Interviewer: The surface this nanobody covers is mostly beta strand, with exposed isoleucines and tyrosines among charged side chains. It belongs to a bacterial META domain-containing protein.

The target sequence is: MKALILNFFVALLSFGLNTCTKNPAAVADKVLVDTEWNLLSFEVIGVGESDRGSDGIFLFFKKDSTFKGRSSTNSYYGIYEAGRDDSLYIDIIASTKVGVPAGSRYGEYLQALRNSSAYEIEKKKLRIIYDDRTKALNFKAE

The starting nanobody is: DVQLQESGGGLVQAGGSLRLSCAASGSFLDFDMVGWWRQAPGKEREFVARILQDGDTRLADSVKGRFTISIDSAENTLALQMNRLKPEDTAVYYCFALSEEIYWGQGTQVTVSS

The predicted pose of the binder on its target:
């Protein structure tokens, strides 16, 4: 039945086109979004990294172009843009500044997010690059 | 729940101007950030402009110098003045308001013909 083969090809193209154009284009967003990113370290690229001040800080990107996050004592949120060219822009509103411990790197962390320009993801690790590509924030999922 | 409604969209020639407005069922002063996003056919949503409670503004690089964002507190309206429009500005424009949650308008079509 030669007509069934033609219908089969048309049906495949229709199904493939609809499914591919709506959802697969957001694969990078699926890895970045809806994941709790826990801060592991502050890095000076090419020099080294330190986990000091990273405990209790996490970041969550939502599909609606907003993000939220917490420190041990505070919360923050805002909007973001993540491009297919791995560009990242984070526009934050520091929502609380209650009980920030002496020596905390929370303020430094928020400024690092504001100065970010790019990100890298590999498996369950996220690296946000900031300060004219000289520094990074390293996160793990979960 | 907050309801947002855009107006002022339409068809305009390249080089022309349009002014978009957004009305809210609640006060814009109750939000930490309000602004505009846009989405062209087949493209992902793109940031356009936002304004904070303290009046601080940010515009996307692609519209800096051409677009201006403002709030009229007396009329409780958010505005986007769009000048020197280009065909690349063709999109559905969405008003948004953000506190801990984001609210979106229904969108208004802007079409810039060459």
């Amino acid at each position: 039945m030669k007509a069934l083969i033609l219908n089969f090809f048309v049906a495949l193209l229709s199904f493939g086109l609809n499914t591919c154009t709506k959802n697969p284009a957001a694969v990078a967003d699926k890895v970045l979004v809806d994941t709790e990113w826990n801060l592991l370290s502050f890095e000076v690229i090419g020099v080294g990294e330190s986990d000091r001040g990273s405990d209790g800080i996490f970041l969550f990107f939502k599909k609606d172009s907003t993000f939220k996050g917490r420190s041990s004592t505070n919360s923050y949120y805002g909007i973001y843009e993540a491009g297919r060219d791995d560009s990242l822009y984070i526009d934050i509103i520091a929502s609380t500044k209650v009980g920030v411990p002496a020596g905390s790197r929370y303020g430094e962390y928020l400024q690092a997010l504001r100065n970010s320009s790019a990100y890298e993801i590999e498996k369950k690790k996220l690296r946000i690059i900031y300060d004219d590509r000289t520094k990074a924030l390293n996160f793990k999922a979960e | 729940d907050v309801q947002l409604q855009e107006s002022g969209g339409g068809l305009v020639q390249a080089g022309g101007s349009l002014r978009l407005s957004c009305a809210a069922s609640g006060s814009f002063l109750d939000f930490d950030m309000v602004g505009w996003w846009r989405q062209a056919p087949g493209k992902e949503r793109e940031f356009v402009a936002r304004i904070l409670q303290d009046g601080d503004t940010r515009l996307a690089d692609s519209v800096k110098g051409r677009f201006t964002i403002s709030i009229d507190s007396a009329e409780n309206t958010l505005a986007l003045q769009m000048n020197r429009l280009k065909p690349e500005d063709t999109a559905v424009y969405y008003c948004f308001a953000l506190s801990e949650e984001i609210y979106w308008g229904q969108g208004t079509q802007v079409t810039v013909s060459s």

How do they meet?

Designer: Counting sequentially along each chain, without antibody numbering, the binder's CDR3 lies against target D64, T66 and Y77 to I79. CDR1 reaches Y77, I79 and I93, and CDR2 arginines pair with D91. Every structure and outcome here is computed, and none is measured experimentally.

Interviewer: Each round changes the incumbent, the best binder so far. Could F to M at position 96, with L to I at 98, boost predicted affinity?

Designer: No, it is predicted to reduce binding sharply, and no reliable pose emerges. In CDR3, F96 rests on target I79, and L98 on Y77 and G78. Both replacements are hydrophobic, so shape may be the problem.

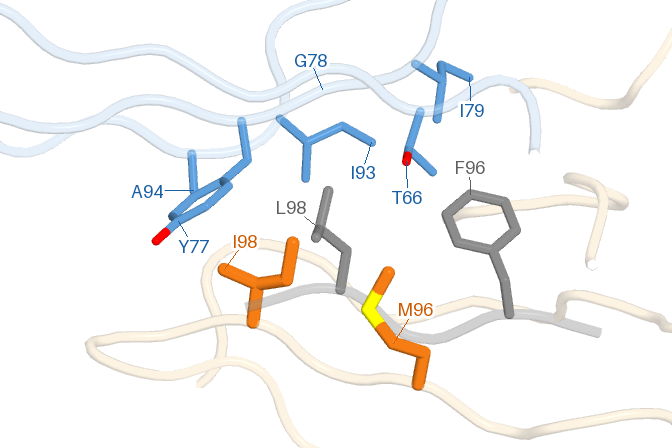
Changes F to M at 96 and L to I at 98 near target Y77, G78 and I79, with old side chains gray, new ones orange and target residues blue. Here and below, any dashes link polar atoms that lie close in one sampled model; the text goes by what most predictions agree on, which may be fewer bonds.

Interviewer: Would S to V at position 99, with E to T at 100, be predicted to bind weaker or stronger?

Designer: Weaker, the prediction says, with an uncertain pose. Binder S99 hydrogen-bonds to target Y77 through the backbone, and E100 lies against that tyrosine. Two beta-branched residues might distort this stretch of CDR3.

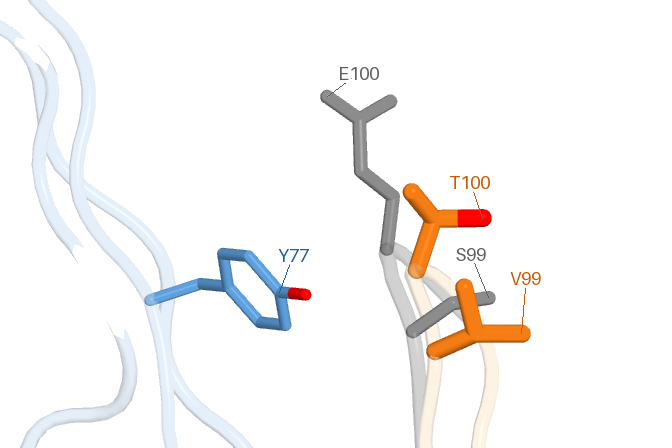
Changes S to V at 99 and E to T at 100 beside target Y77.

Interviewer: Explain what R to H at position 58, with L to F at 98, does.

Designer: It is predicted to impair binding severely. Binder R58, in CDR2, hydrogen-bonds to and leans on target Y89 and forms a salt bridge with D91. Histidine is shorter and mostly neutral, while phenylalanine may crowd target G78. Without a trustworthy pose, both explanations are guesses.

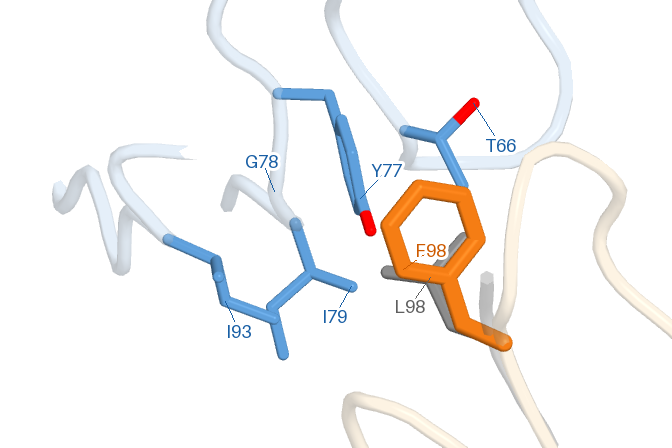
Change L to F at 98, overlaid on the earlier pose near target Y77 and G78.

Interviewer: Could D to E at position 32, with R to N at 58, help?

Designer: No, predicted binding falls steeply, and the model finds no convincing placement. In CDR1, D32 hydrogen-bonds to target Y77 and touches I93. Glutamate may overshoot, and asparagine lacks the charge that pairs with target D91.

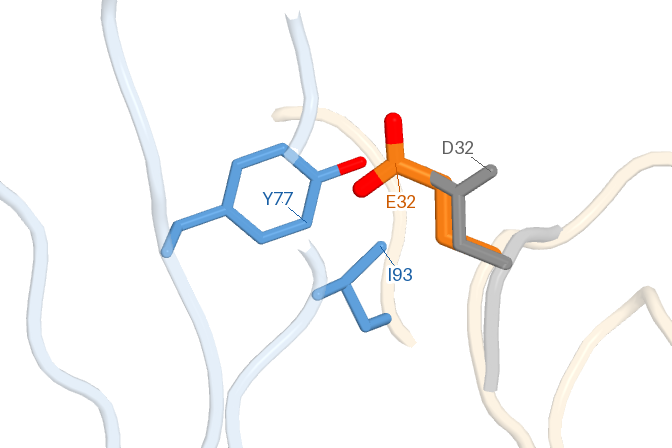
Change D to E at 32, overlaid on the earlier pose near target Y77 and I93.

Interviewer: Is F to I at position 96, with I to P at 102, expected to bind weaker or stronger?

Designer: Stronger, as modelled, so this becomes the incumbent. Residue 96 leaves target I79 and only grazes T66, while P102 keeps the contact with T66 but drops D64. Binder L52 and L98 now reach I93, D32 shifts its packing from I93 to Y77, and F47 loses a backbone hydrogen bond to E81. Proline may stiffen CDR3 as the interface resettles, but neither change earns the credit alone.

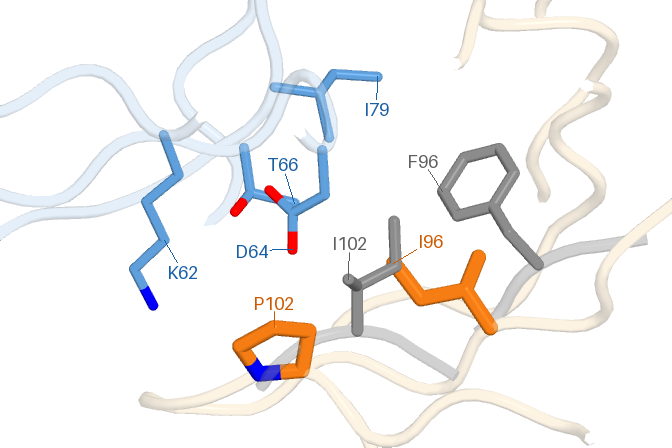
Changes F to I at 96 and I to P at 102 near target D64, T66 and I79.

Interviewer: What does R to M at position 58, with S to W at 99, do?

Designer: It is expected to impair binding greatly, leaving no dependable pose. The incumbent's R58 now bridges target E81 as well as D91, which uncharged methionine cannot do. Tryptophan also adds bulk where serine bonds to target Y77 through the backbone.

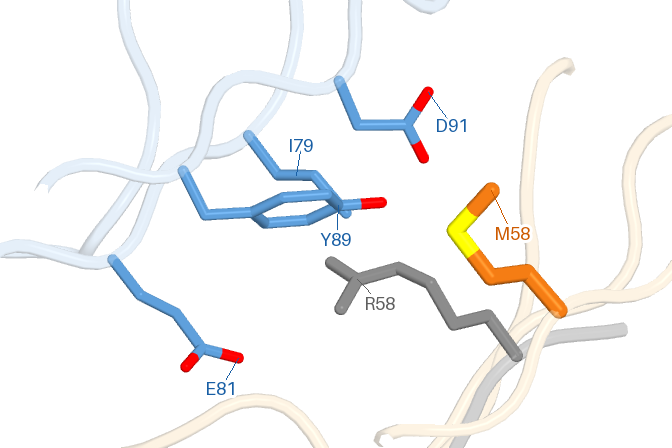
Change R to M at 58 near target E81, Y89 and D91.

Interviewer: Could R to H at position 58 alone raise predicted affinity?

Designer: No, it is expected to reduce binding. Histidine still lies against target Y89, but the salt bridges to E81 and D91 disappear, and binder P102 leaves T66. I infer that a ring can supply the packing, but this acidic patch favors arginine's charge and reach.

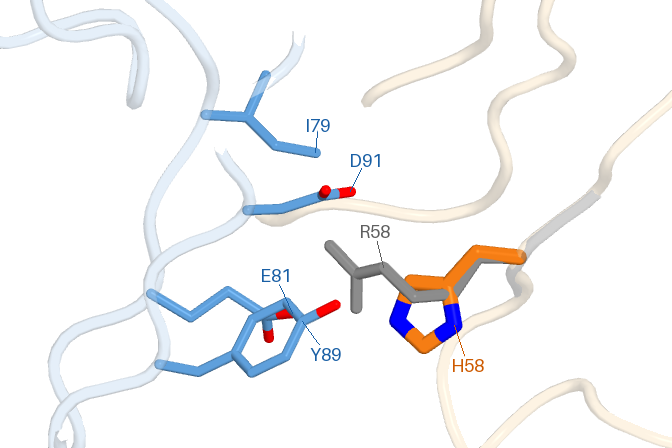
Change R to H at 58 near target E81, Y89 and D91.

Interviewer: Would R to N at position 50, with E to Y at 100, make predicted binding weaker or stronger?

Designer: Much weaker, as computed, with the pose unresolved. Binder R50, in CDR2, forms a salt bridge with target D91 that asparagine cannot replace. Tyrosine also alters the side chain resting on target Y77, so the cause is ambiguous.

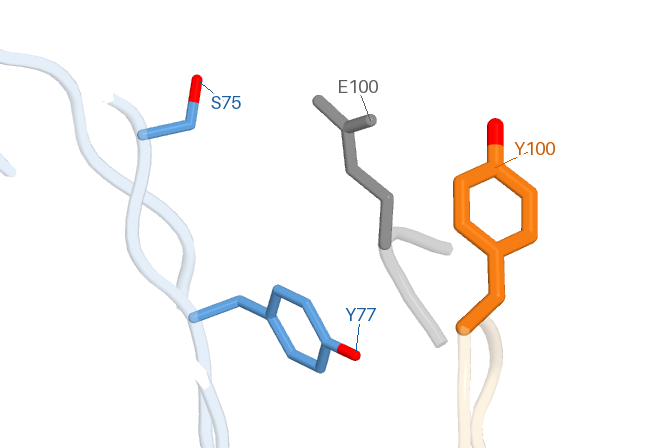
Change E to Y at 100 near target S75 and Y77.

Interviewer: Explain the effect of V to T at position 34.

Designer: It is predicted to enhance binding and is carried forward. Neither residue at this CDR1 position touches the target consistently, so contacts do not explain the gain. Threonine adds a hydroxyl to a similar shape, perhaps adjusting the neighboring loop.

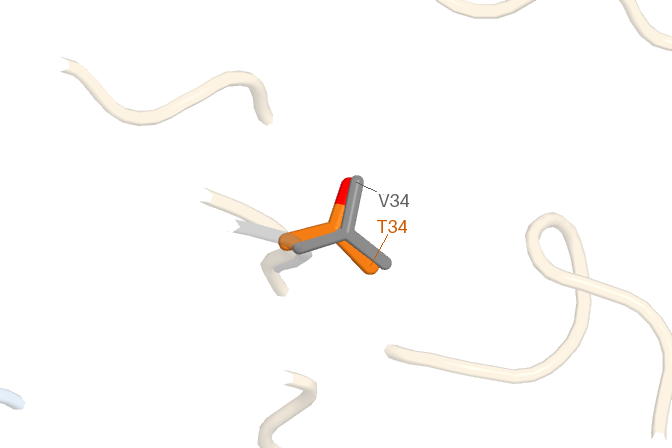
Change V to T at 34, with no target residue close enough to draw.

Interviewer: Could L to N at position 52, with P to I at 102, strengthen modelled binding?

Designer: No, it is predicted to weaken it greatly. Leucine in CDR2 covers target I93, which polar asparagine only brushes. The restored I102 still meets T66. Elsewhere, binder M33 loses I79, W37 loses S65, and E101 loses a salt bridge the incumbent makes with K62. Poorer hydrophobic cover or a looser CDR3 could each contribute.

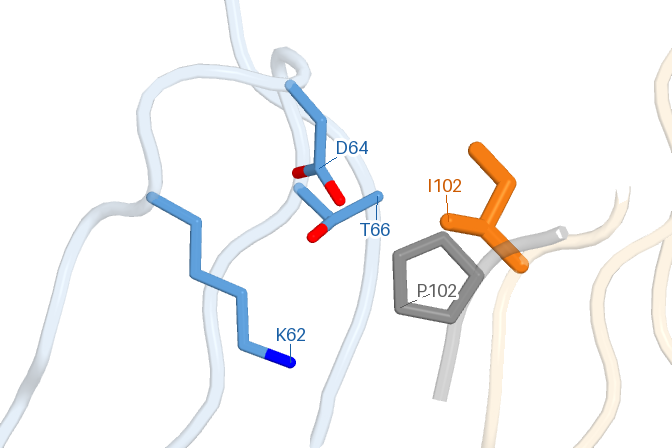
Change P to I at 102 near target K62, D64 and T66.

Interviewer: Is L to I at position 52, with L to P at 98, predicted to be weaker or stronger?

Designer: Far weaker, by the prediction, and no credible pose appears. Both binder leucines touch target I93, and L98 also spans Y77 and G78. Isoleucine branches closer to the backbone, while proline shortens the reach and constrains the loop. Either could spoil the fit.

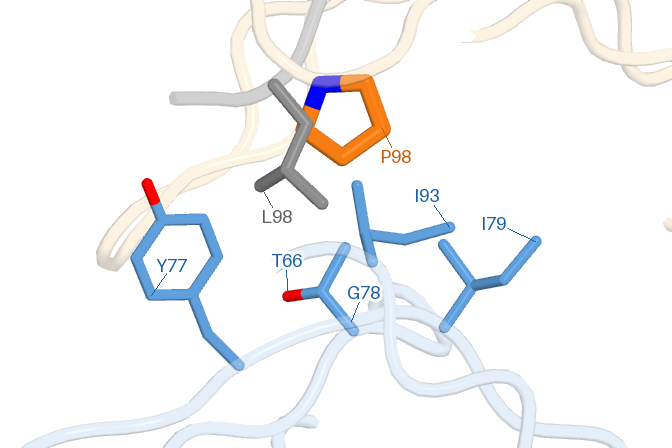
Change L to P at 98, overlaid on the earlier pose near target Y77, G78 and I93.

Interviewer: What does R to N at position 50 do by itself?

Designer: It is predicted to impair binding severely, enough on its own to leave the pose uncertain. The arginine's salt bridge to target D91 therefore looks like an anchor that a short, neutral amide cannot provide.

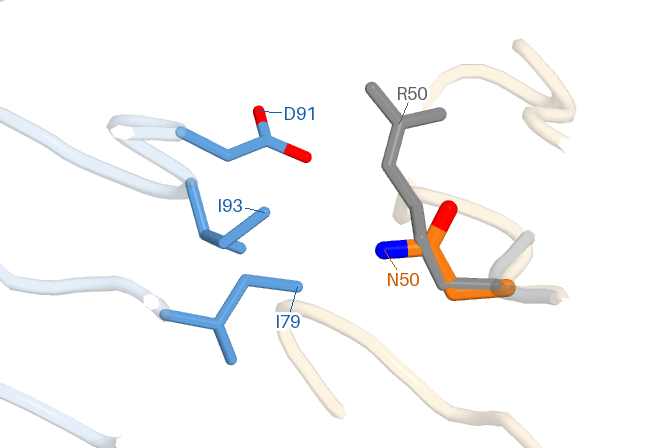
Change R to N at 50, overlaid on the earlier pose near target I79, D91 and I93.

Interviewer: Could R to S at position 50, with L to V at 98, improve computed affinity?

Designer: No, it is predicted to reduce binding heavily, with no reliable placement. Serine also lacks the charge for target D91, and valine has less reach than leucine toward Y77, G78 and I93. Losing the arginine may be explanation enough.

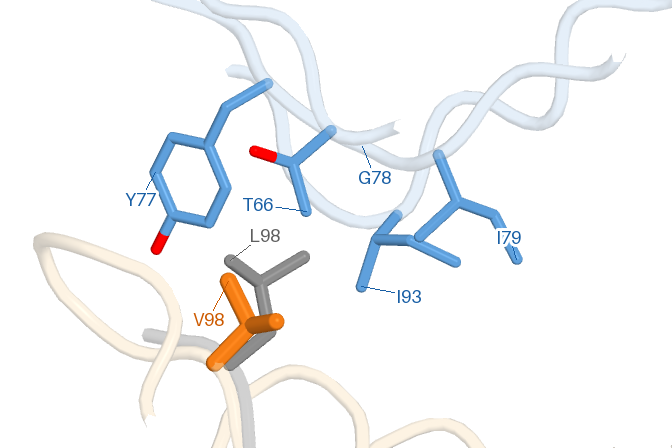
Change L to V at 98, overlaid on the earlier pose near target Y77, G78 and I93.

Interviewer: Would R to G at position 58, with S to N at 99, be expected to bind weaker or stronger?

Designer: Much weaker, as modelled. Glycine gives up the contacts with target E81, Y89 and D91, whereas N99 keeps the backbone hydrogen bond to Y77. Binder D32 also stops packing against Y77, L98 leaves I93, and W104 loses its hydrogen bond to D64. I suspect the missing arginine loosens the whole interface, though asparagine may contribute.

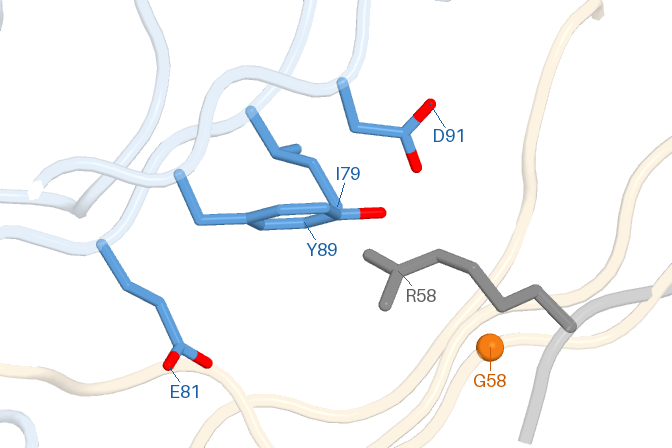
Change R to G at 58 near target E81, Y89 and D91.

Interviewer: Explain R to K at position 58, with L to T at 98.

Designer: The pair is expected to impair binding greatly, and its pose is doubtful. Lysine keeps the charge but lacks arginine's broad, flat tip for engaging target E81, Y89 and D91. Threonine brings a smaller, polar side chain to the patch around target Y77 and I93, so lysine cannot be judged separately.

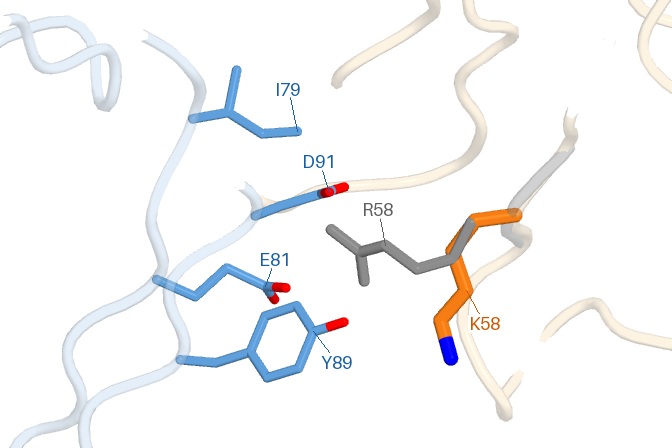
Change R to K at 58, overlaid on the earlier pose near target E81, Y89 and D91.

Interviewer: Could F to I at position 28, with L to F at 29, boost predicted affinity?

Designer: Yes, it is predicted to boost binding, and both changes join the incumbent. Neither CDR1 position makes lasting target contact before or after, so contacts offer no explanation. Moving the aromatic ring along by one residue might support the loop differently.

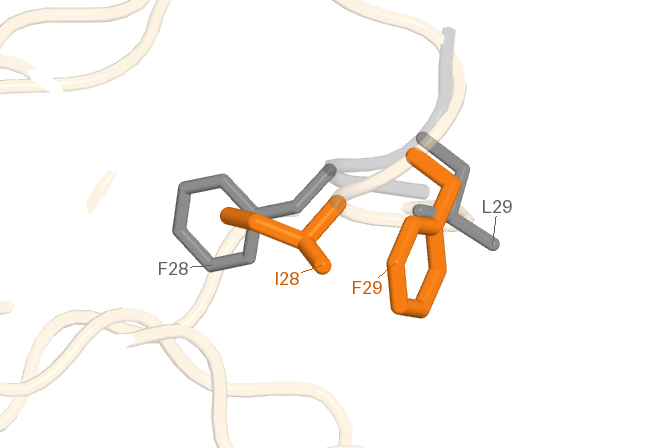
Changes F to I at 28 and L to F at 29, with no target residue close enough to draw.

Interviewer: Is D to Y at position 32, with E to R at 101, predicted to bind weaker or stronger?

Designer: Far weaker, as computed, without a settled pose. Binder D32 hydrogen-bonds to and nestles against target Y77, where tyrosine may be too large. In CDR3, E101 forms a salt bridge with target K62, which could repel a positively charged arginine.

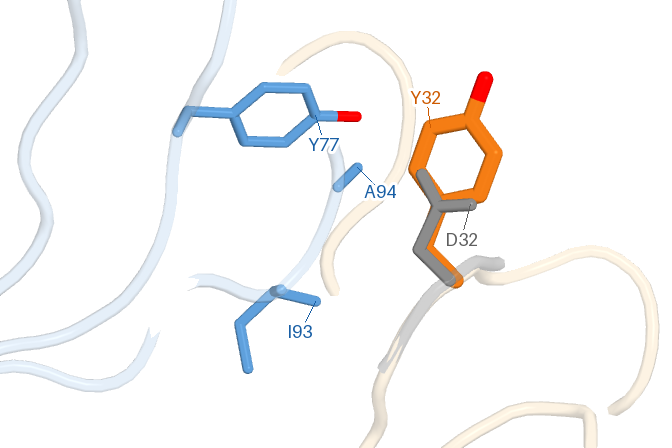
Change D to Y at 32 near target Y77, I93 and A94.

Interviewer: What does S to L at position 99, with E to Y at 100, do?

Designer: It is predicted to impair binding greatly. Binder S99 now only skims target Y77, as does leucine. Y100 keeps the packing against Y77 and adds a backbone hydrogen bond, while E101 gains a salt bridge to target K68. The contacts do not explain the loss, and show that added interactions need not improve a design.

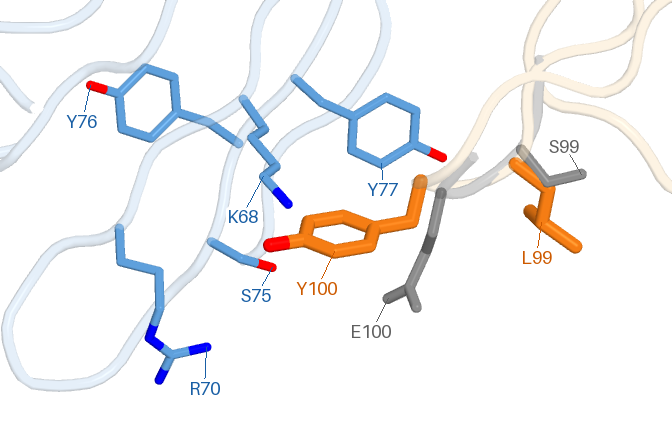
Changes S to L at 99 and E to Y at 100 near target K68 and Y77.

Interviewer: Which design comes out best overall?

Designer: The one carrying F to I at 28, L to F at 29, V to T at 34, F to I at 96 and I to P at 102. It has a confidently modelled interface and is predicted to bind far better than the start.

Its sequence is: DVQLQESGGGLVQAGGSLRLSCAASGSIFDFDMTGWWRQAPGKEREFVARILQDGDTRLADSVKGRFTISIDSAENTLALQMNRLKPEDTAVYYCIALSEEPYWGQGTQVTVSS

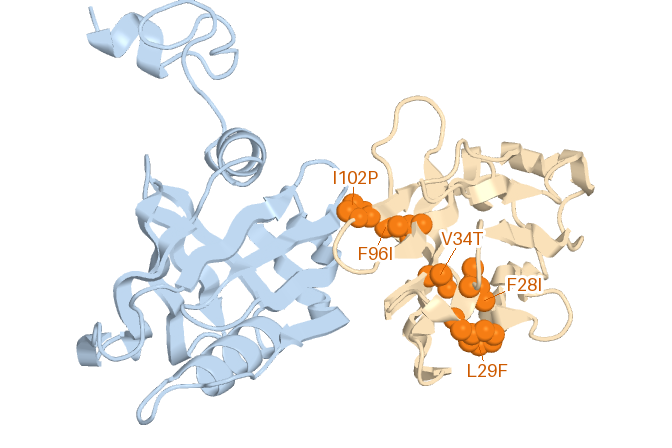
The final complex, with the target pale blue, the binder pale orange and side chains that differ from the start as orange spheres.

Interviewer: What does this target want from a binder?

Designer: The predictions favor arginines at binder positions 50 and 58, facing target D91 and, for R58, also E81 and Y89. That evidence is the clearest, since replacing either alone lowers predicted binding. They also favor hydrophobic cover over target I79 and I93, shared among binder M33, W37, F47, L52 and L98. Around target Y77, the preferred design keeps D32 for a hydrogen bond, with L98 and E100 for packing. Nearby, acidic E101 meets target K62, P102 meets T66, and W104 meets D64.

Avoid short, neutral replacements for the arginines. Be wary of replacing L98, enlarging residues 32 or 99, or reversing the charge at 101, although those warnings come only from paired changes. The modelled gains keep the main contacts while adjusting their surroundings, with I96 and P102 together in CDR3, and I28, F29 and T34 in CDR1.